Designing a minibinder against the acetylase RimI

The site on ribosomal protein S18 acetylase RimI from Sphingomonadales poses a problem of mixed chemistry. Its mostly helical surface sets leucines, prolines and small residues alongside an arginine and an aspartate, so a binder has to cover nonpolar patches while accommodating charges of both signs. The starting design, a 76-residue minibinder, meets it with a β-sheet and the adjoining loops. All structures and binding changes here come from a computational model assessing predicted interfaces, and none is measured.

Target: MSEDIIIRPLARCDLPAALTIQSEVYPSFLVEPPDAFASRLGVSPQFCLAAVLDGELAGYLLAHGWPRQSPPPVGAILSPSARNEVLLIHDLAVGANGRGLDLGRRLVNRAFELAAQQKLDRAELIAVEGAAAYWRSLGFAAAEISAELEAKVAAYGSQACWMTQTIPSPAID

Starting binder: RKYKITAFEFKDDNGDNYYMVFLRDVDDPKGYRLIGADDSEKIKTEEEASEAVKELLKEYPDALINLYKFFNIELR

Predicted starting complex, target first:
Amino acid sequence: MSEDIIIRPLARCDLPAALTIQSEVYPSFLVEPPDAFASRLGVSPQFCLAAVLDGELAGYLLAHGWPRQSPPPVGAILSPSARNEVLLIHDLAVGANGRGLDLGRRLVNRAFELAAQQKLDRAELIAVEGAAAYWRSLGFAAAEISAELEAKVAAYGSQACWMTQTIPSPAID
Amino acid sequence: RKYKITAFEFKDDNGDNYYMVFLRDVDDPKGYRLIGADDSEKIKTEEEASEAVKELLKEYPDALINLYKFFNIELR
């Protein structure tokens, strides 16, 4: 029997399950406290997505319209930004029940569709814990960055890497 | 052990306010309580949110308090 996968907005009732997936996927120094995690739903709720498998949360993506090259520190409580220059992908996590189903790509693709509709043409992220190869497989590339940005990225761990990608326009690509 | 109480005001798809209240262990991300996530426990008014904060303060009187887009809460 084929599995039923739904990509939809992340809802408040998903928060306990999402926090559980976060704690299973990330080392403790990268785990957002529950209140910091929830604040991200208030910034750009349209870019916060759930992957649901057979009625259970199997993965999520937290992303925001954000100023360029301005990653917040881990644990920060976020407020909406007036300058939505890029799509900042803050967090992508797939739980054990969702592995092998390409949920990360599905979540990112949906976020890119939504971001393109809002005329964002670039995405930025910090790849953590050796995930740069995964993000390259999704089309992200490492970029040279200023010493100032490098210091912010380093707070995410010794393997953290700043990566960017152009968000395709549906009319051109 | 240090605890923090955080309260948020959000907007739903209809533009109506709802609230969520967190109690968390400052040093342990897995040590938390969340009020208002379940539809059966949805907090729809500032008064309900204030009461949830006051109930948590009875259990954790030394908790640090962060109120986001909330009015003053009398702590007596």

Every edit is to the binder, and each mutant is compared with the working design, the best one up to that point.

Phe8Ile alters the binder's first strand, where the phenylalanine lies against target Asp35, Ser39 and Ile77. In complex with the target, this mutant is predicted to have enhanced affinity, and it becomes the working design. Isoleucine keeps Asp35 and Ser39 but gives up Ile77, while binder Lys4 loses its salt bridge to target Asp35 and binder Pro29 leaves target Val31. Lost contacts do not explain a gain, though a β-branched residue may suit the strand better.

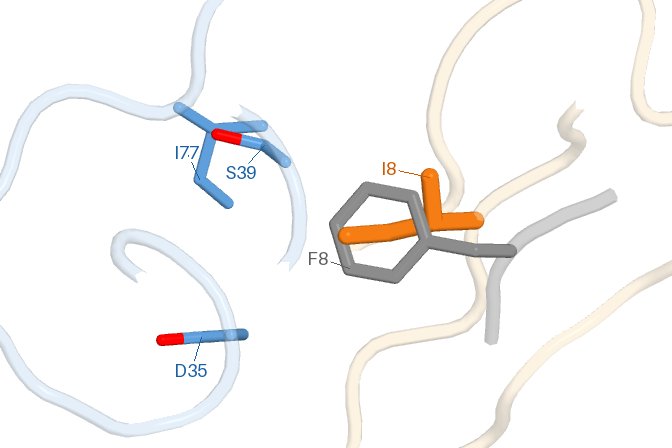
Phe8Ile beside target Asp35, Ser39 and Ile77, with the old side chain gray, the new one orange and target residues blue. These views use one predicted model apiece and draw its polar contacts as dashes; the text follows the consensus of the predictions, so the two can differ.

Tyr18Trp enlarges a second-strand ring that rests on target Arg12. Here the edit lowers predicted binding and is dropped. Tryptophan still meets Arg12, the Lys4 salt bridge returns, and binder Phe10 reaches target Leu41. The contacts offer no reason for the decline; perhaps the larger ring fits less comfortably beside the arginine.

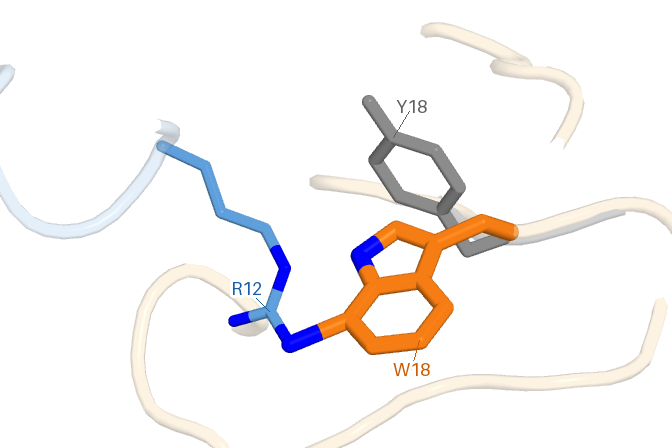
Tyr18Trp with target Arg12.

Ala37Asn changes a loop residue whose backbone hydrogen-bonds to target Arg12 and Cys13. The edit has essentially no effect on modelled binding, so alanine stays. Asparagine keeps the Cys13 bond and trades the Arg12 bond for packing against that residue, apparently an even exchange.

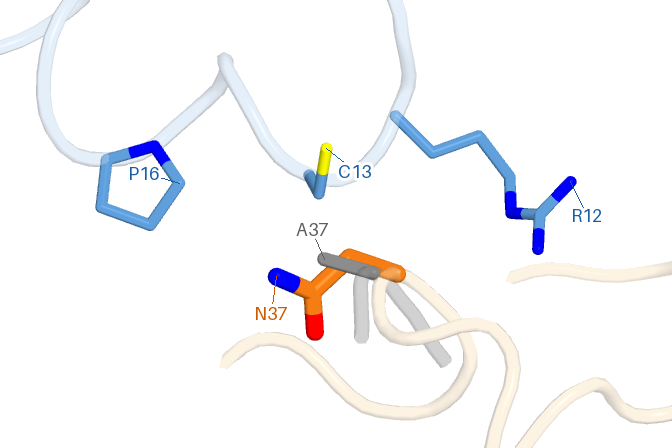
Ala37Asn among target Arg12, Cys13 and Pro16.

Asp38Glu lengthens the next loop residue, which only grazes target Arg12. With it in place, computed binding stays about level, and the working design is unchanged. Glutamate is just as marginal a contact, so the added reach probably finds nothing useful. Binder Phe10 again picks up target Leu41, without evident benefit.

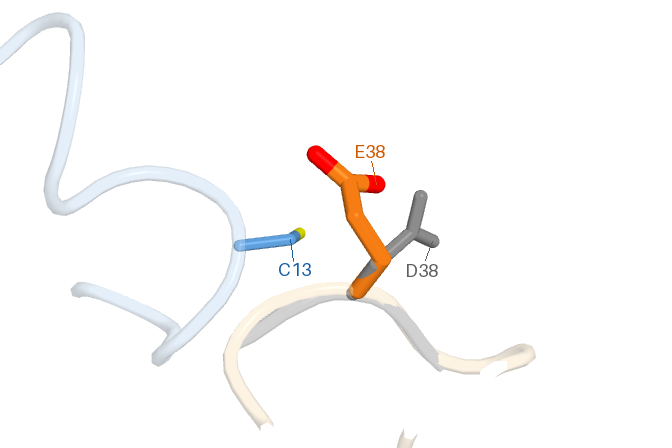
Asp38Glu near target Cys13.

Met20Arg is made in the second strand, where methionine nestles against target Arg12 and Leu15. The predicted outcome for binding is a steep decline, and the edit is discarded. The mutant cannot be placed reliably on the target. A likely cause is that it puts a positive charge between a leucine and another arginine, neither of which can compensate it.

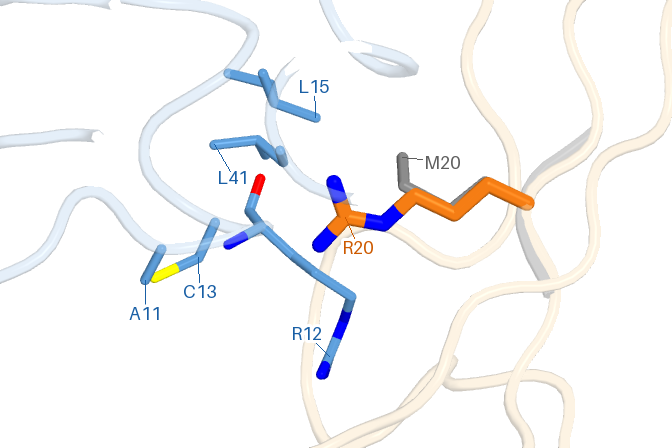
Met20Arg laid onto the earlier design's pose, with target Arg12, Leu15 and Leu41 among the residues shown.

Tyr32Met replaces a loop aromatic that spans target Leu19 and Pro34. Predicted binding after this edit is much weaker, so tyrosine remains. Methionine holds only Pro34, and binder Leu34 loses target Leu15, although binder Asp38 gains a backbone hydrogen bond to target Arg12. A broad, rigid ring seems to cover this nonpolar patch in a way that a flexible chain cannot.

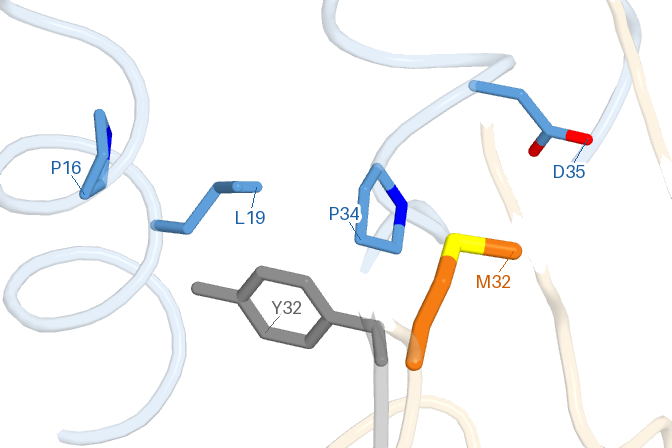
Tyr32Met with target Pro16, Leu19, Pro34 and Asp35.

Phe10Ile + Tyr32Phe + Ala37Val touches three regions. In the working design, first-strand Phe10 sits on target Ala38 and Gly42, Tyr32 on target Leu19 and Pro34, and Ala37 bonds through its backbone to target Arg12 and Cys13. This combination is predicted to reduce affinity sharply and is set aside. No dependable pose emerges. Losing the flat ring at position 10 is a plausible cause, but this mutant cannot separate the three edits.

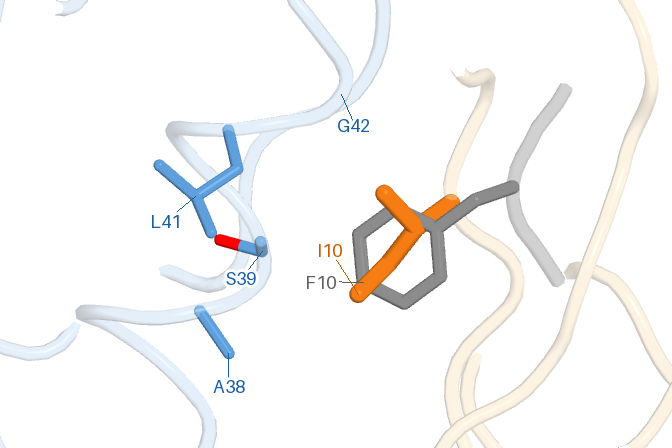
Phe10Ile with target Ala38, Ser39, Leu41 and Gly42.

Met20Leu returns to the methionine lying against target Arg12 and Leu15. Here the edit raises predicted binding, and it joins Phe8Ile in the working design. Leucine only brushes Arg12, Leu15 and target Ala38, while binder Phe10 gains target Leu41. That Phe10 contact has also appeared in mutants that gained nothing, so it is an incomplete explanation. A compact, uncharged side chain may simply let the sheet settle better, which would also fit the result with arginine.

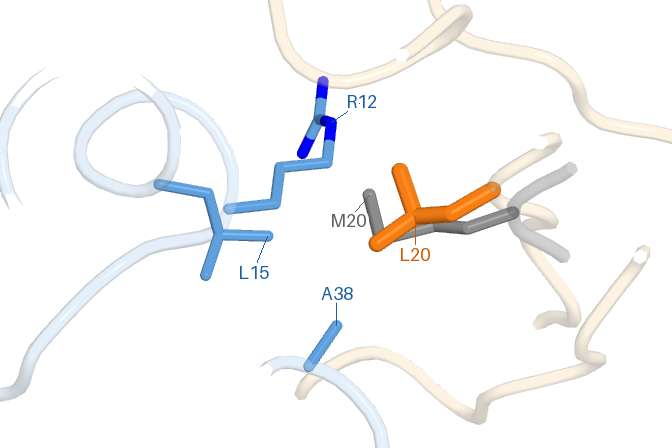
Met20Leu with target Arg12, Leu15 and Ala38.

Pro29Val changes a loop proline that touches target Val31 in the working design. It has no appreciable effect on computed binding and is not kept. Valine retains Val31 and adds target Pro33, but extra contact at this edge of the site seems to count for little.

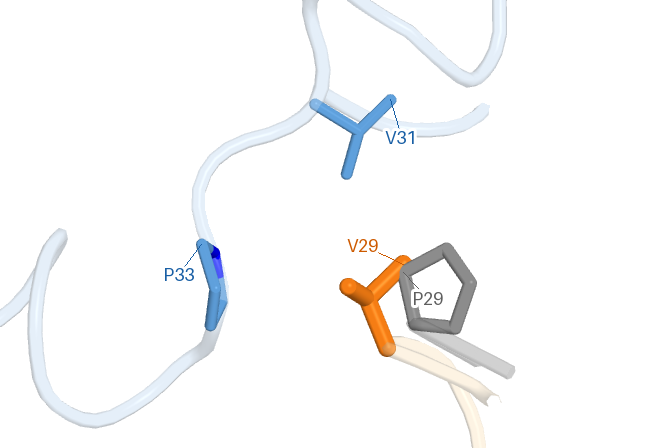
Pro29Val with target Val31 and Pro33.

Ala37Val is now tried alone, at an alanine that touches target Pro16 as well as making its backbone bonds to target Arg12 and Cys13. With valine in place, predicted binding stays roughly level, and alanine is retained. Valine keeps the Arg12 bond and packs against Cys13 and Pro16, while binder Leu34 shifts from target Leu15 and Pro16 to Leu19. The changes appear to cancel. This also points suspicion toward the other two edits in the earlier triple mutant, although that one still had Met20.

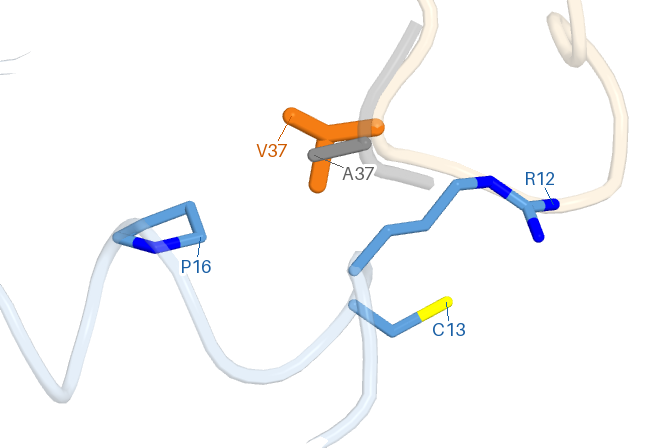
Ala37Val with target Arg12, Cys13 and Pro16.

Ala37Phe puts a ring at the same position, in place of the alanine next to target Arg12, Cys13 and Pro16. The modelled outcome for binding is a decline, so the edit is dropped. Both backbone bonds and the Pro16 contact survive, leaving the loss unexplained by contacts. Since asparagine and valine are tolerated, the loop may have room for a modest side chain only.

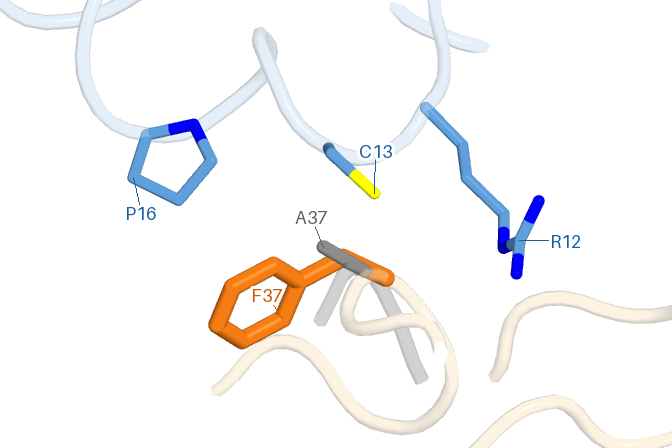
Ala37Phe with target Arg12, Cys13 and Pro16.

Phe10Lys + Phe22Leu + Asp39Gly replaces two rings and an acid. Phe10 now covers target Ala38, Ser39, Leu41 and Gly42, second-strand Phe22 covers target Pro34, Asp35 and Ala38, and loop residue Asp39 forms a salt bridge with target Arg12. Binding after these edits is predicted to be far weaker, and none is kept. The model finds no convincing arrangement for the complex. Stripping two aromatics from one helix while adding a charge could account for this, but no single edit can be blamed.

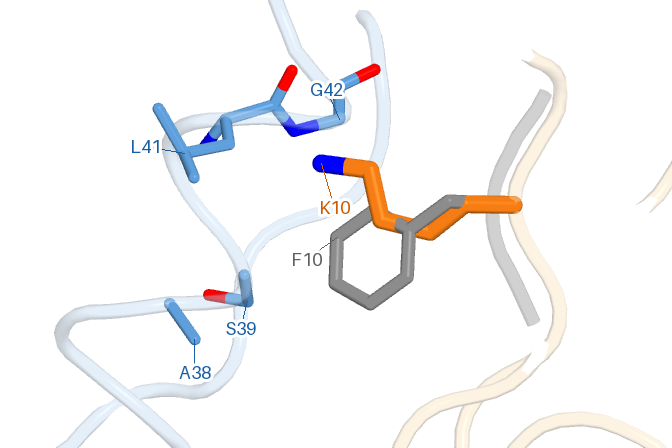
Phe10Lys laid onto the earlier design's pose, with target Ala38, Ser39, Leu41 and Gly42.

Phe10His + Tyr68Leu + Glu74Asp alters the same phenylalanine, a fourth-strand tyrosine that leans on target Ile77 and hydrogen-bonds to Ser79, and a loop glutamate with no stable target contact. In the modelled complex this is a strongly affinity-reducing change, and it is rejected. Histidine bonds to the backbone of target Ala38 and still touches Ser39, Leu41 and Gly42. Leucine keeps Ile77 but loses Ser79, and Asp74 stays out of contact. Gains at binder Lys4, Ile8 and Leu20 do not compensate. Greater polarity at position 10 or the missing tyrosine could be responsible.

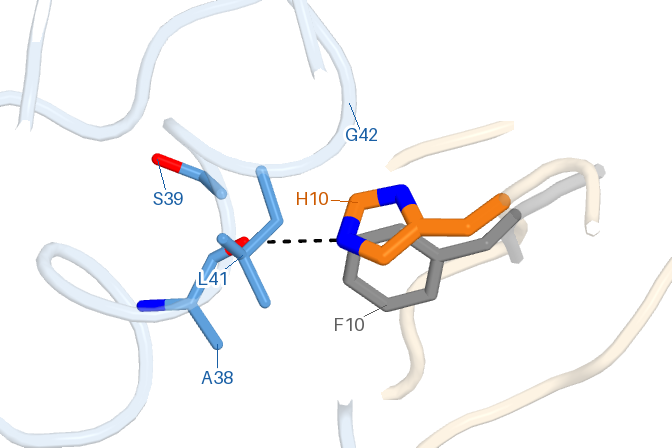
Phe10His with target Ala38, Ser39, Leu41 and Gly42.

Asp39Phe removes the loop aspartate paired with target Arg12. Here predicted binding is lowered severely, and aspartate stays. Phenylalanine hardly reaches Arg12, the binder shifts on the target, and binder Phe10 loses target Leu41. The damage may come from the lost charge, from forcing a bulky nonpolar group into this loop, or from both.

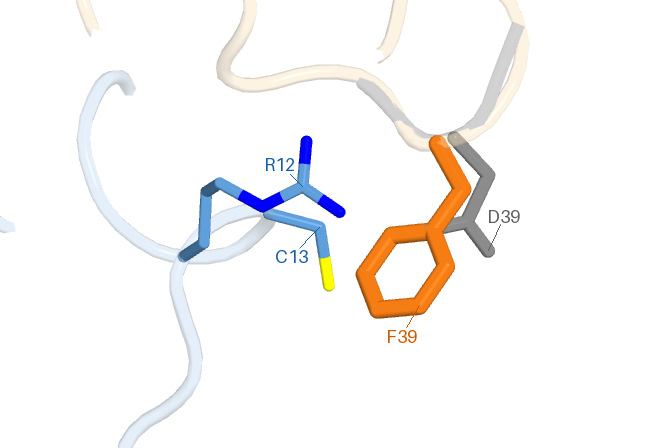
Asp39Phe with target Arg12 and Cys13.

Lys42Glu reverses the charge of a loop lysine that lies against target Arg12, positive beside positive. The edit has little or no effect on expected binding and is not adopted. Glutamate forms a salt bridge with Arg12, but the arginine loses both its bridge to binder Asp39 and its bond to the backbone of binder Gly36. It seems merely to change partners, which suggests that the Asp39 bridge itself is replaceable.

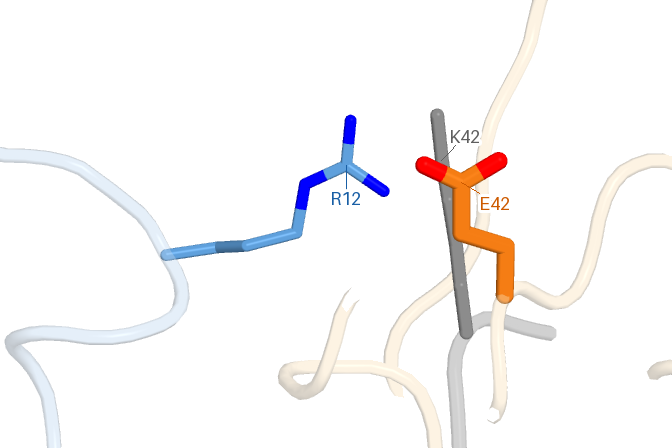
Lys42Glu with target Arg12.

Phe70Trp enlarges a loop residue that has no lasting contact with the target. With it in place, computed binding remains about level, so phenylalanine stays. Tryptophan makes no lasting contact either, which probably explains the indifference.

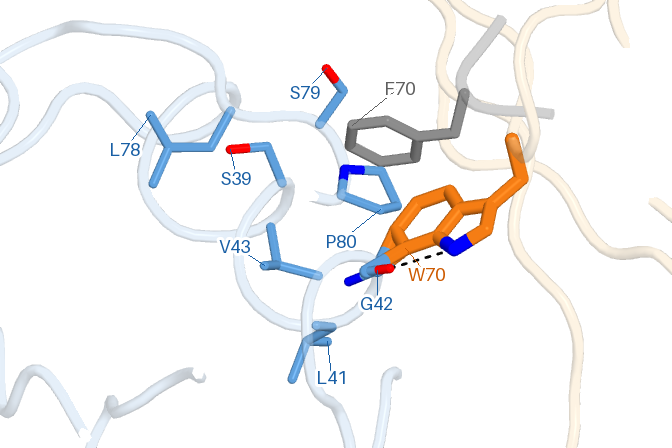
Phe70Trp with nearby target residues, including Leu41, Gly42, Val43, Ser79 and Pro80.

Phe10Tyr + Asp38Ala + Tyr68Phe changes the ring over target Ala38, Ser39, Leu41 and Gly42, the aspartate that skims target Arg12, and the tyrosine at target Ile77 and Ser79. The predicted outcome for binding is a large decline, and the working design stands. Tyr10 bonds to the backbone of target Ala38 and keeps Leu41 and Gly42 but loses Ser39. Binder Ala38 remains marginal, and Phe68 keeps Ile77 without the Ser79 bond. As in the histidine mutant, a polar group at position 10 coincides with loss of the hydroxyl at 68, so their effects cannot be told apart.

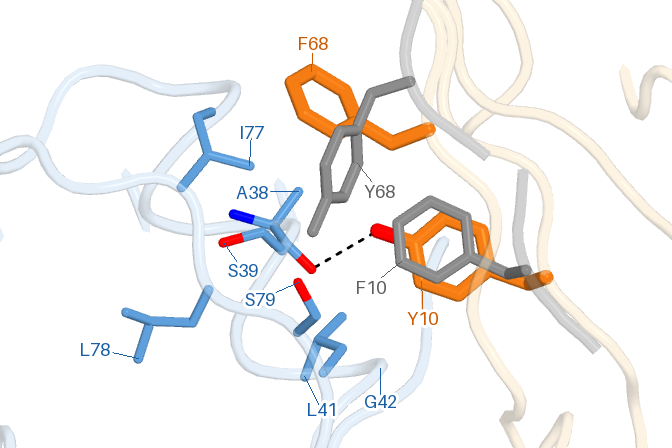
Phe10Tyr + Tyr68Phe with target residues including Ala38, Leu41, Gly42, Ile77 and Ser79.

Arg24Tyr + Lys42Glu + Ile73Leu replaces a second-strand arginine that touches target Pro33 and pairs with Asp35, the lysine beside target Arg12, and a loop isoleucine without a stable contact. Binding after these edits is predicted to be stronger, and all three enter the working design. Tyr24 lies across target Pro33, Pro34 and Asp35 and hydrogen-bonds to the aspartate. Binder Lys4 regains its salt bridge to that aspartate, and binder Lys69 meets target Pro80. Glu42 only grazes target Arg12, which loses its bonds to binder Gly36 and Asp39, and Leu73 makes no steady contact. Because Lys42Glu alone is neutral, tyrosine stacking on the prolines is an attractive explanation, but no mutant isolates it.

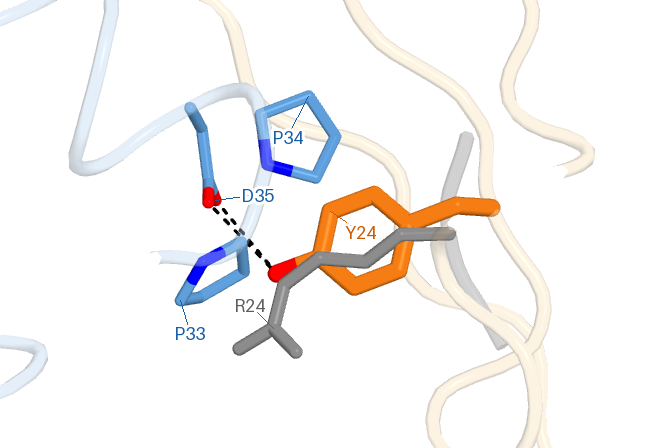
Arg24Tyr with target Pro33, Pro34 and Asp35.

The best design overall carries Phe8Ile + Met20Leu + Arg24Tyr + Lys42Glu + Ile73Leu. It is predicted to bind far better than the starting design, and its interface is modelled with confidence.

Final binder: RKYKITAIEFKDDNGDNYYLVFLYDVDDPKGYRLIGADDSEEIKTEEEASEAVKELLKEYPDALINLYKFFNLELR

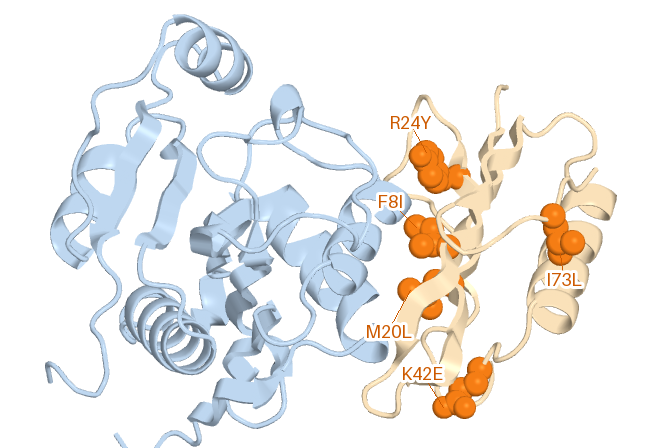
The whole final complex, with the target pale blue, the binder pale orange and side chains that differ from the start as orange spheres.

For this target, the predictions favor a largely aromatic and aliphatic binder face over the stretch from target Pro33 to Gly42. Binder Phe10, Phe22 and Tyr24 supply rings there, and isoleucine is preferred to phenylalanine at position 8. Target Asp35 finds polar partners in binder Lys4, Thr6 and Tyr24. On the neighboring helix, binder Tyr32 and Leu34 cover target Leu15, Pro16 and Leu19, with the ring at 32 much preferred to methionine. Position 20 does best with a compact nonpolar residue, despite its light contact, and tyrosine is preferred to tryptophan at position 18, against target Arg12. Binder Tyr68 and Lys69 cover the target loop at Ile77, Ser79 and Pro80.

The predictions argue against a positive charge at binder position 20 and bulky rings at 37 or 39. Phe10 and Tyr68 are best left alone, with the caveat that every mutant replacing them carries other edits too. The substitutions tried singly at 29, 38, 42 and 70 make little difference, and an added contact or salt bridge is not in itself a sign of stronger predicted binding.